An arginine on one of the target's helices was the most distinctive residue of this site, with loops from both chains of the starting antibody gathered around it. The target was a GIY-YIG domain-containing protein from the Patescibacteria group, possibly just one domain of it, and the binder was an antibody Fv. Every structure and every effect on binding described here was computed, not measured.

Target sequence: MCRDHWFVYMLRCADGSLYTDVTDDVEGAIHDHNNGGGTAYTRTRQPVFLTYSEEYMNRRDAQRRAASIRRLKRAEKERLLVVANLSALEGPATA

Starting design: VH: QVQLQESGPGLVKPSETLSLTCTVSGGSGTLARILWTWIRQSPGKGLEWIGHINQHGNTAYNPSLKSRLTISIDTSKTQFSLKLSSVTAADTAIYYCVRLIVEFFSAIWGQGTMVTVSS VL: DIQMTQSPSSLSASVGDRVTITCQASQDVGIYVNWYQQKPGKAPKLLIYDASTLETGVPSRFSGSGSGTDFTFTISSLQPEDIATYFCQHLYRGRSAFGGGTKVEIK

This is the structural model for those sequences.
């Protein structure tokens, strides 16, 4: 049986900044961010690209992790992308 | 205060499978992303990264070992393991398990365990 | 597959000397190079991460620099307790490799 999956994801924005959010549909979220359906932050920074994701079994845990990531310094976020993103070695980061 | 301890047979016969377990005790309940890591050290090759596994079972392996290598994690027992098949004398080394926290960099090493491959 | 080439493999210097060790990565690894000190019978001890950031409690005579492919580790004034083998490591895109090590001895 498939179970609900939640993702913490990070986008690289056009200005080089990093955006963190939570979704159950990573492809849909990226589409929305790039087609005017994103947030105030991402609407002015299109196009955006998925650079990192983490999988969770429930929304609450994903939201807590996303809040933790948002509090990181820029250098700490960059290290997370570069060092901890094992899925980047397997191909493009996707859900 | 997290502690890591390697365990497994210290002697393995050529062509057999080397199998080690790292038992993790203690912990802070961190939300940080952790890479559960195996590293070995031998007189001939020095320090050699074997591979990582994260909490979700995603792995990265040293390309030179990948065809013989399995790293796995059992979060219910707070353990992760190493299996290296078809061993030779070249696999004789001290094996370390290491917990890496990435975003605010931290590395906690086990004590190491000697594994000898010999008839 | 990114290799780290470390030099020299060994050196001998007097107390108070400046010691320099280099590592070259086969590909651009950004700043993501660490330096370790290892004494006989012990696991490596982290001294420097992200090329130049000192780990807490590490004496200021240790330093690192570099980015991309060329990295340098320096002991500004060698002390007797600095006798050890030193290793560089990249940790980049979920993979890692170590340099061959540099054994540092007192003359």
């Amino acid at each position: 049986m498939c179970r609900d999956h939640w993702f913490v994801y990070m986008l690289r924005c056009a200005d080089g900044s990093l955006y963190t959010d939570v979704t159950d549909d990573v492809e849909g979220a990226i589409h929305d961010h790039n087609n005017g359906g994103g947030t105030a932050y991402t609407r002015t920074r299109q196009p955006v690209f998925l650079t990192y994701s983490e999988e969770y079994m429930n929304r609450r845990d994903a939201q807590r992790r996303a809040a933790s990531i948002r509090r990181l310094k820029r250098a700490e976020k960059e290290r997370l992308l570069v060092v901890a993103n094992l899925s980047a070695l397997e191909g493009p980061a996707t859900a | 205060q997290v502690q890591l301890q390697e365990s497994g047979p210290g002697l393995v016969k050529p062509s057999e499978t080397l199998s080690l377990t790292c038992t993790v005790s203690g912990g802070s309940g961190t939300l940080a992303r952790i890479l559960w890591t195996w590293i070995r050290q031998s007189p001939g090759k020095g320090l050699e990264w074997i591979g990582h596994i994260n909490q979700h079972g995603n792995t990265a392996y040293n390309p030179s070992l990948k065809s013989r290598l399995t790293i796995s994690i059992d979060t219910s027992k707070t353990q992760f393991s190493l299996k290296l098949s078809s061993v030779t004398a070249a696999d004789t080394a001290i094996y370390y398990c290491v917990r890496l926290i990435v975003e605010f960099f931290s590395a906690i090493w086990g004590q190491g365990t000697m594994v000898t491959v010999s008839s | 597959d990114i290799q780290m080439t470390q030099s020299p493999s060994s050196l001998s210097a007097s107390v108070g000397d400046r010691v320099t060790i280099t590592c070259q990565a086969s590909q651009d690894v950004g700043i993501y190079v660490n330096w370790y000190q290892q004494k006989p019978g012990k696991a490596p001890k982290l001294l420097i991460y992200d090329a130049s950031t000192l780990e807490t409690g590490v004496p200021s005579r240790f330093s690192g620099s570099g980015s991309g492919t060329d990295f340098t580790f320096t002991i500004s004034s060698l002390q007797p307790e600095d006798i050890a083998t030193y290793f560089c490591q990249h940790l980049y895109r979920g993979r890692s490799a170590f340099g061959g090590g540099t054994k540092v001895e007192i003359k």

Binder residues carry H: for the heavy chain or L: for the light chain, and target residues have no prefix. Numbering runs sequentially along each chain.

In the starting model, that arginine, R79, formed a salt bridge with L:D50, hydrogen-bonded to the backbone of CDR-H3 and lay against H:F105 and L:Y32. The heavy chain also reached a charged area around E54 and R65, while both chains shared a hydrophobic stretch comprising V82, V83, A84, L86 and L89.

The substitution H:E103R, in CDR-H3, was predicted to be severely damaging. The glutamate had formed a salt bridge with R65 and rested against L72 and E76, while its backbone hydrogen-bonded to R79. With arginine there, the antibody could not be placed reliably on the target. A positive charge facing R65 probably turned an attraction into a repulsion, and the starting design was retained.

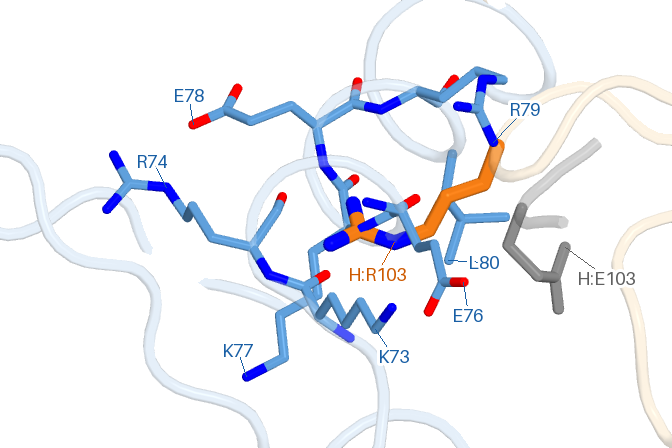
H:E103R is laid onto the earlier pose, with the old side chain gray, the new one orange and target residues, including E76, R79 and L80, blue. In every panel, a dashed line is a polar contact in that particular model; the text goes by what most predictions agree on, which may be fewer bonds.

H:H56F, in CDR-H2, was predicted to boost binding, and this variant became the best design so far. Histidine had leaned on E55 and hydrogen-bonded to its backbone. Phenylalanine gave up that bond and settled against the target's Y56, and elsewhere L:Y49 came into contact with R79. Pairing aromatic rings may have been worth more than a polar bond for which water could compete.

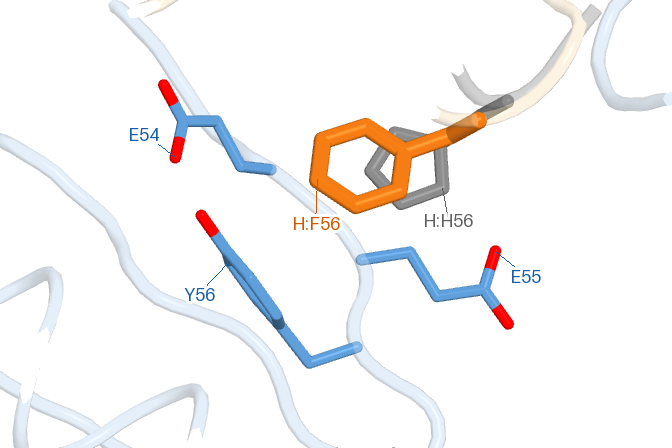
H:H56F is shown beside target residues E54, E55 and Y56.

Combining H:E103Q with L:R93M, in CDR-L3, was predicted to destabilize the complex greatly. No dependable binding arrangement emerged. Glutamine has nearly the shape of glutamate but lacks the charge for a salt bridge with R65. L:R93 had held V82 through a bond between backbones, which methionine could in principle keep. The lost charge was therefore the likelier cause, although neither substitution was tested alone.

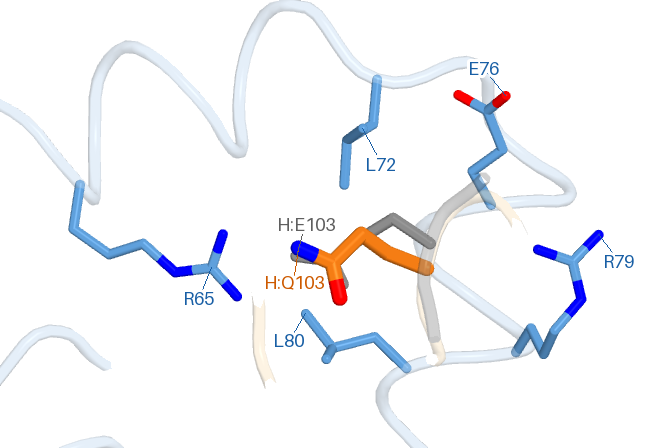
H:E103Q is shown with R65, L72, E76, R79 and L80 of the target.

In CDR-H1, H:L31P was predicted to be harmful. Proline preserved the backbone hydrogen bond to R65 but lost the contacts that leucine had made with R64 and S68. Its compact ring presumably could not reach as far across the surface of this helix.

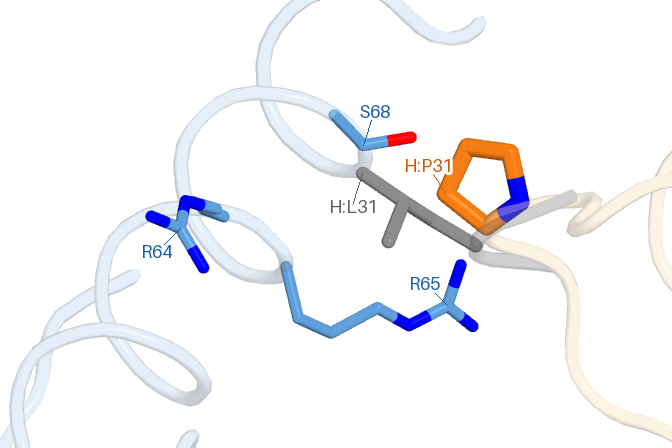
H:L31P appears next to target residues R64, R65 and S68.

A variant carrying H:L31T and H:G57S was predicted to diminish binding. Threonine kept the contact with R64 and the backbone bond to R65, and it met S68 with a hydrogen bond in place of leucine's nonpolar contact. H:57, in CDR-H2, had no lasting contact with the target as either glycine or serine, while H:E103 shifted from L80 toward E76. Together with the proline result, this suggested a preference for a larger hydrophobic side chain at H:31, though losing the glycine may also have strained its loop.

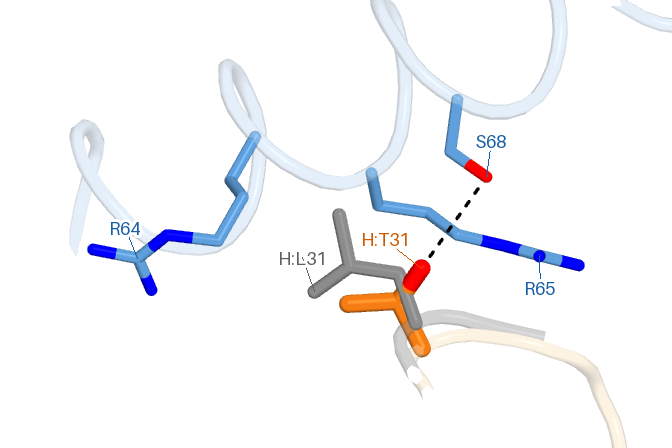
H:L31T is drawn with R64, R65 and S68 of the target.

The CDR-H3 pair H:E103D and H:F105E was predicted to be highly damaging, and the model gave no trustworthy placement. Aspartate retains the negative charge but is shorter, so it may have fallen short of R65. Glutamate at H:105 offered R79 an opposite charge but removed the ring that had lain against it. Either change, or both, could have been responsible.

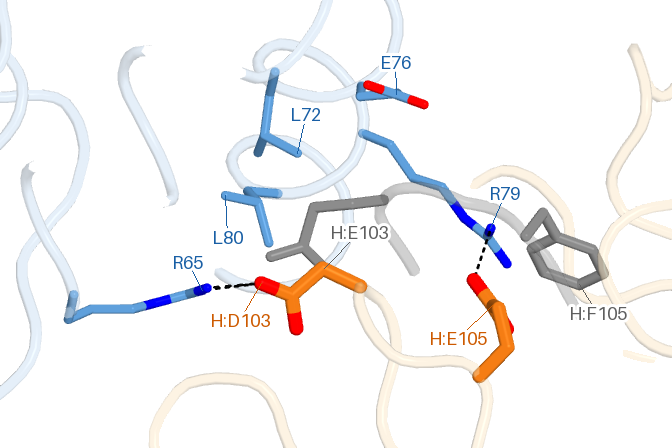
H:E103D and H:F105E are shown among target residues R65, L72, E76, R79 and L80.

On its own, H:F104R was predicted to diminish binding sharply. This CDR-H3 phenylalanine had covered L72 and E76, whereas arginine only grazed those residues and R79 and formed no salt bridge with E76. The likely cost was the loss of hydrophobic cover, perhaps compounded by a positive charge near R79.

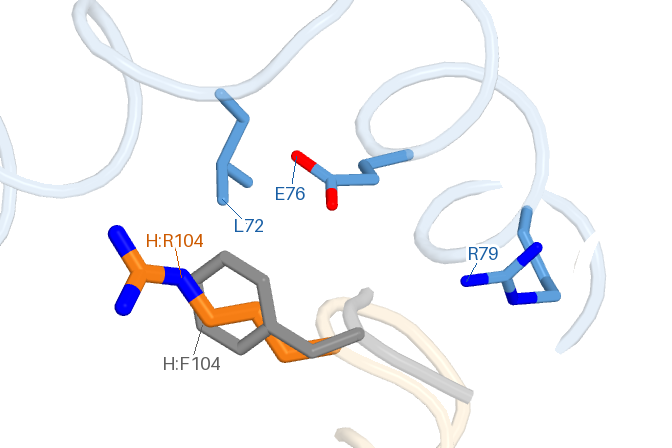
H:F104R is drawn near L72, E76 and R79 of the target.

Adding a hydroxyl through H:F56Y was predicted to destabilize the complex. Tyrosine hydrogen-bonded to the backbone of E55 and Y56, but its ring now rested on E55 instead of Y56, much as the original histidine had. The new bonds apparently did not repay the lost contact with the aromatic residue, so phenylalanine stayed.

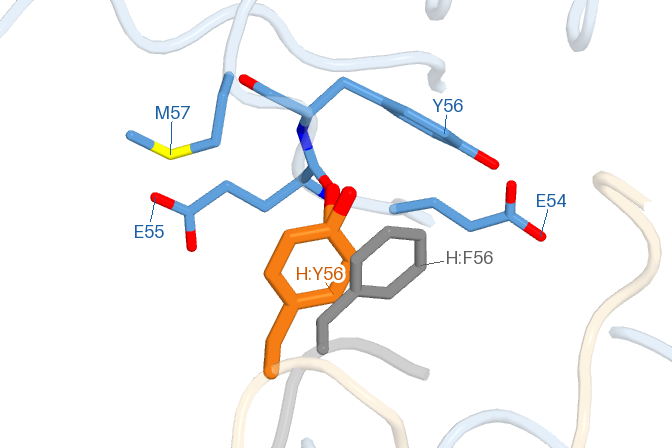
H:F56Y is shown along target residues E54, E55, Y56 and M57.

L:G94L, in CDR-L3, was predicted to be very harmful. Glycine had only skimmed the target, while leucine touched V83, A84, N85 and L86 and formed a bond between its backbone and that of V83. L:Y32 also gained contact with V83, and H:E103 with E76. However, H:L35 parted from L86 and H:F104 from L72. The added bulk may have made local contacts at the expense of the heavy chain's fit.

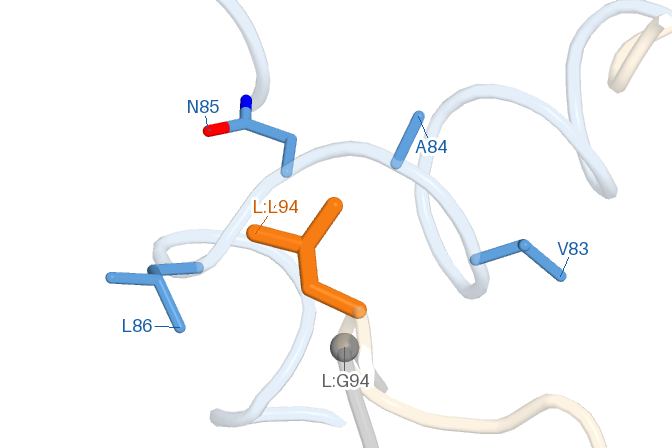
L:G94L appears with V83, A84, N85 and L86 of the target.

Together, H:N58K and L:R93G were predicted to be advantageous, and both joined H:H56F in the best design so far. In CDR-H2, asparagine had hardly reached L86, but the longer lysine lay against it. Glycine at L:93 kept the backbone bond to V82, showing that this bond did not need the arginine side chain. L:G94 now bonded to the backbone of V82 as well, and L:Y32 reached V83. Better cover of L86 and a more pliable CDR-L3 were both plausible causes, and their shares could not be separated.

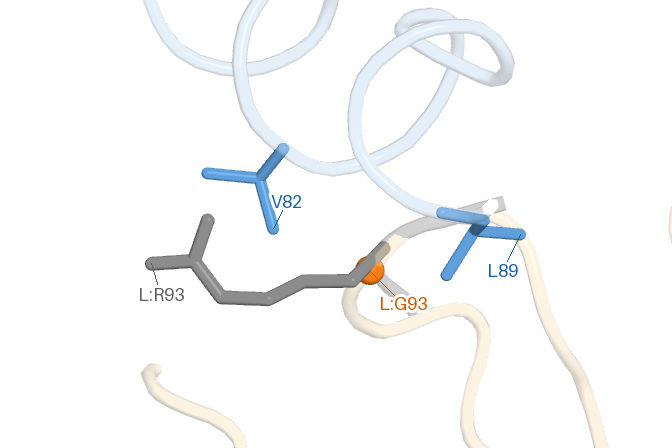
L:R93G is shown with target residues V82 and L89.

The variant with H:R33I in CDR-H1 and H:N54D in CDR-H2 was predicted to stabilize the complex, and both substitutions were carried forward. Arginine had made a salt bridge with E54 and a hydrogen bond to Y56, but it had also pressed against the like-charged R65. Isoleucine shed all of these and kept the hydrophobic contacts with L80 and A84. Aspartate touched L86 as asparagine had, and H:K58 gained a hydrogen bond to S87. Relief of repulsion near R65 may have outweighed the lost polar bonds, although the aspartate could also have contributed.

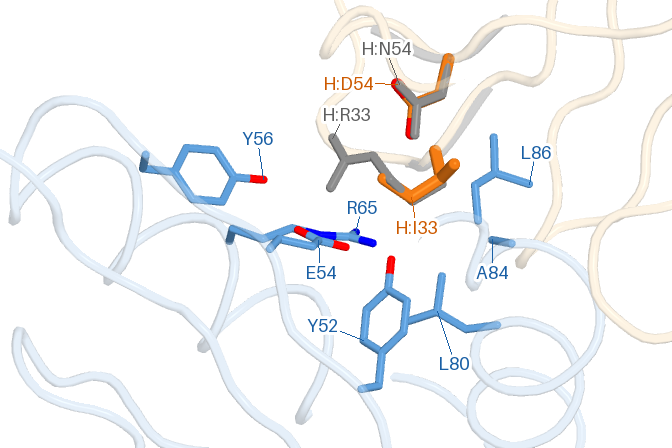
H:R33I and H:N54D are drawn with target residues including E54, Y56, R65, L80, A84 and L86.

Pairing L:D50W, in CDR-L2, with L:G94T was predicted to destabilize the complex severely. The binding geometry became too uncertain for new contacts to be read. Tryptophan removed the charge that had paired with R79, and threonine put a branched side chain where glycine had bonded to the backbone of V82. Each was a credible source of the damage.

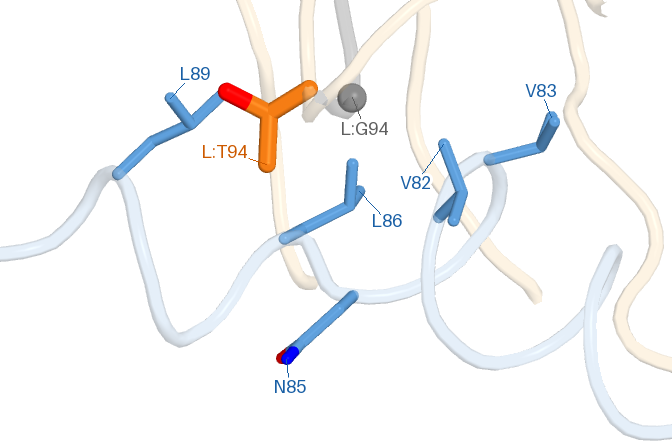
L:G94T is laid onto the earlier pose beside target residues V82, V83, N85, L86 and L89.

H:L35F, in CDR-H1, was predicted to be strongly damaging. Leucine had touched L86, but the larger ring met V83 and A84 instead. Although L:G94 gained a backbone bond to V83, CDR-H2 lost the contacts of H:D54 with L86, H:F56 with E54 and H:K58 with S87. Phenylalanine seemed too bulky for the space, shifting the target away from the neighboring loop.

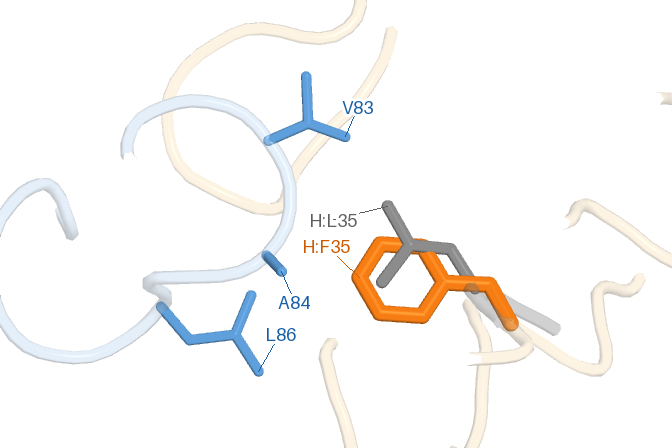
H:L35F appears beside V83, A84 and L86 of the target.

With L:G94D, binding was predicted to diminish greatly. Aspartate lost the backbone bond to V82 and found no stable partner. The contacts of H:L35 with L86, H:K58 with S87 and L:Y32 with V83 also disappeared. A charge is poorly suited to this hydrophobic stretch, but leucine had fared badly too, so the common explanation was probably a need for glycine's small size or backbone freedom.

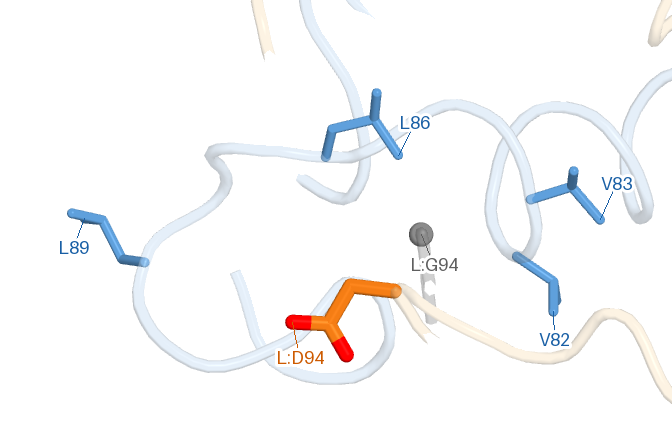
L:G94D is shown with target residues V82, V83, L86 and L89.

H:F56W, made alongside the framework substitution L:Y49W, was predicted to be very harmful. H:W56 kept the contacts with E54 and Y56, touched E55 and hydrogen-bonded to its backbone. L:W49 lay against R79, which tyrosine had only brushed. Elsewhere, H:L35 lost L86. The larger rings may have displaced the target, but the contacts did not explain so large a drop or single out either substitution.

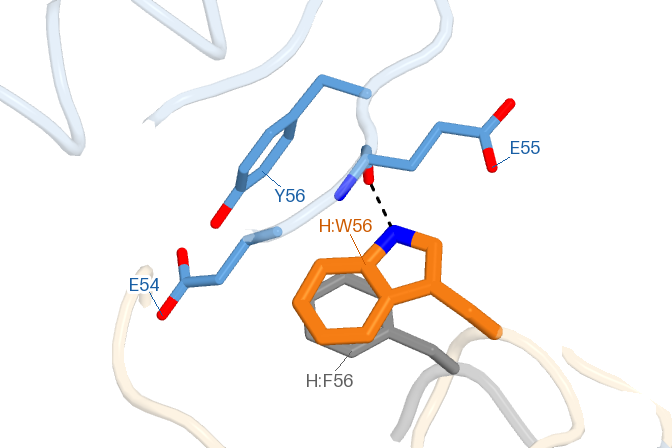
H:F56W is drawn next to E54, E55 and Y56 of the target.

The best design overall carried H:R33I, H:N54D, H:H56F, H:N58K and L:R93G. Together these were predicted to boost binding greatly over the starting design, and the interface was modelled with confidence.

Final design: VH: QVQLQESGPGLVKPSETLSLTCTVSGGSGTLAIILWTWIRQSPGKGLEWIGHIDQFGKTAYNPSLKSRLTISIDTSKTQFSLKLSSVTAADTAIYYCVRLIVEFFSAIWGQGTMVTVSS VL: DIQMTQSPSSLSASVGDRVTITCQASQDVGIYVNWYQQKPGKAPKLLIYDASTLETGVPSRFSGSGSGTDFTFTISSLQPEDIATYFCQHLYGGRSAFGGGTKVEIK

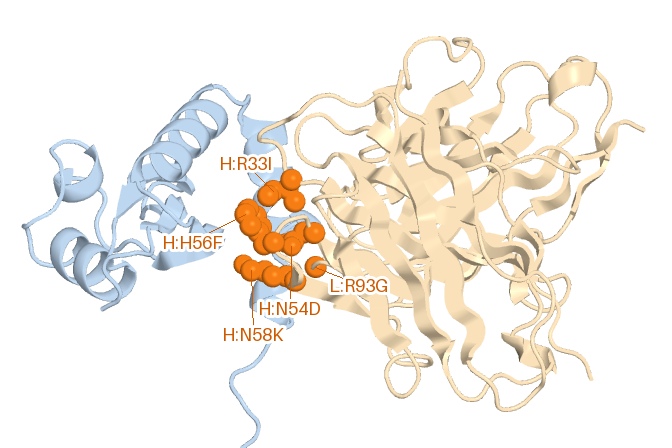
The whole final complex is shown with the target pale blue, the binder pale orange and the side chains that differ from the start as orange spheres.

The predictions favored a binder that paired the target's arginines with acids and fitted its hydrophobic stretch without crowding it. In CDR-H3, that meant glutamate at H:103 for R65 and phenylalanine at H:104 over L72 and E76. Around R79, the best design kept H:V102, H:F105, L:Y32 and L:D50, though none was changed in isolation. Leucine was preferred at H:31, beside R64, and at H:35, beside L86, whose contact with H:L35 was lost in several of the poorest variants. Phenylalanine suited H:56, against Y56, and glycine suited L:94, along the backbone of V82. Isoleucine at H:33 with aspartate at H:54, and lysine at H:58 with glycine at L:93, were supported only as pairs. The predictions argued against positive charge near R65 or at H:104, extra bulk at H:35, replacing the glycine at L:94, and trading a good nonpolar fit for added hydrogen bonds.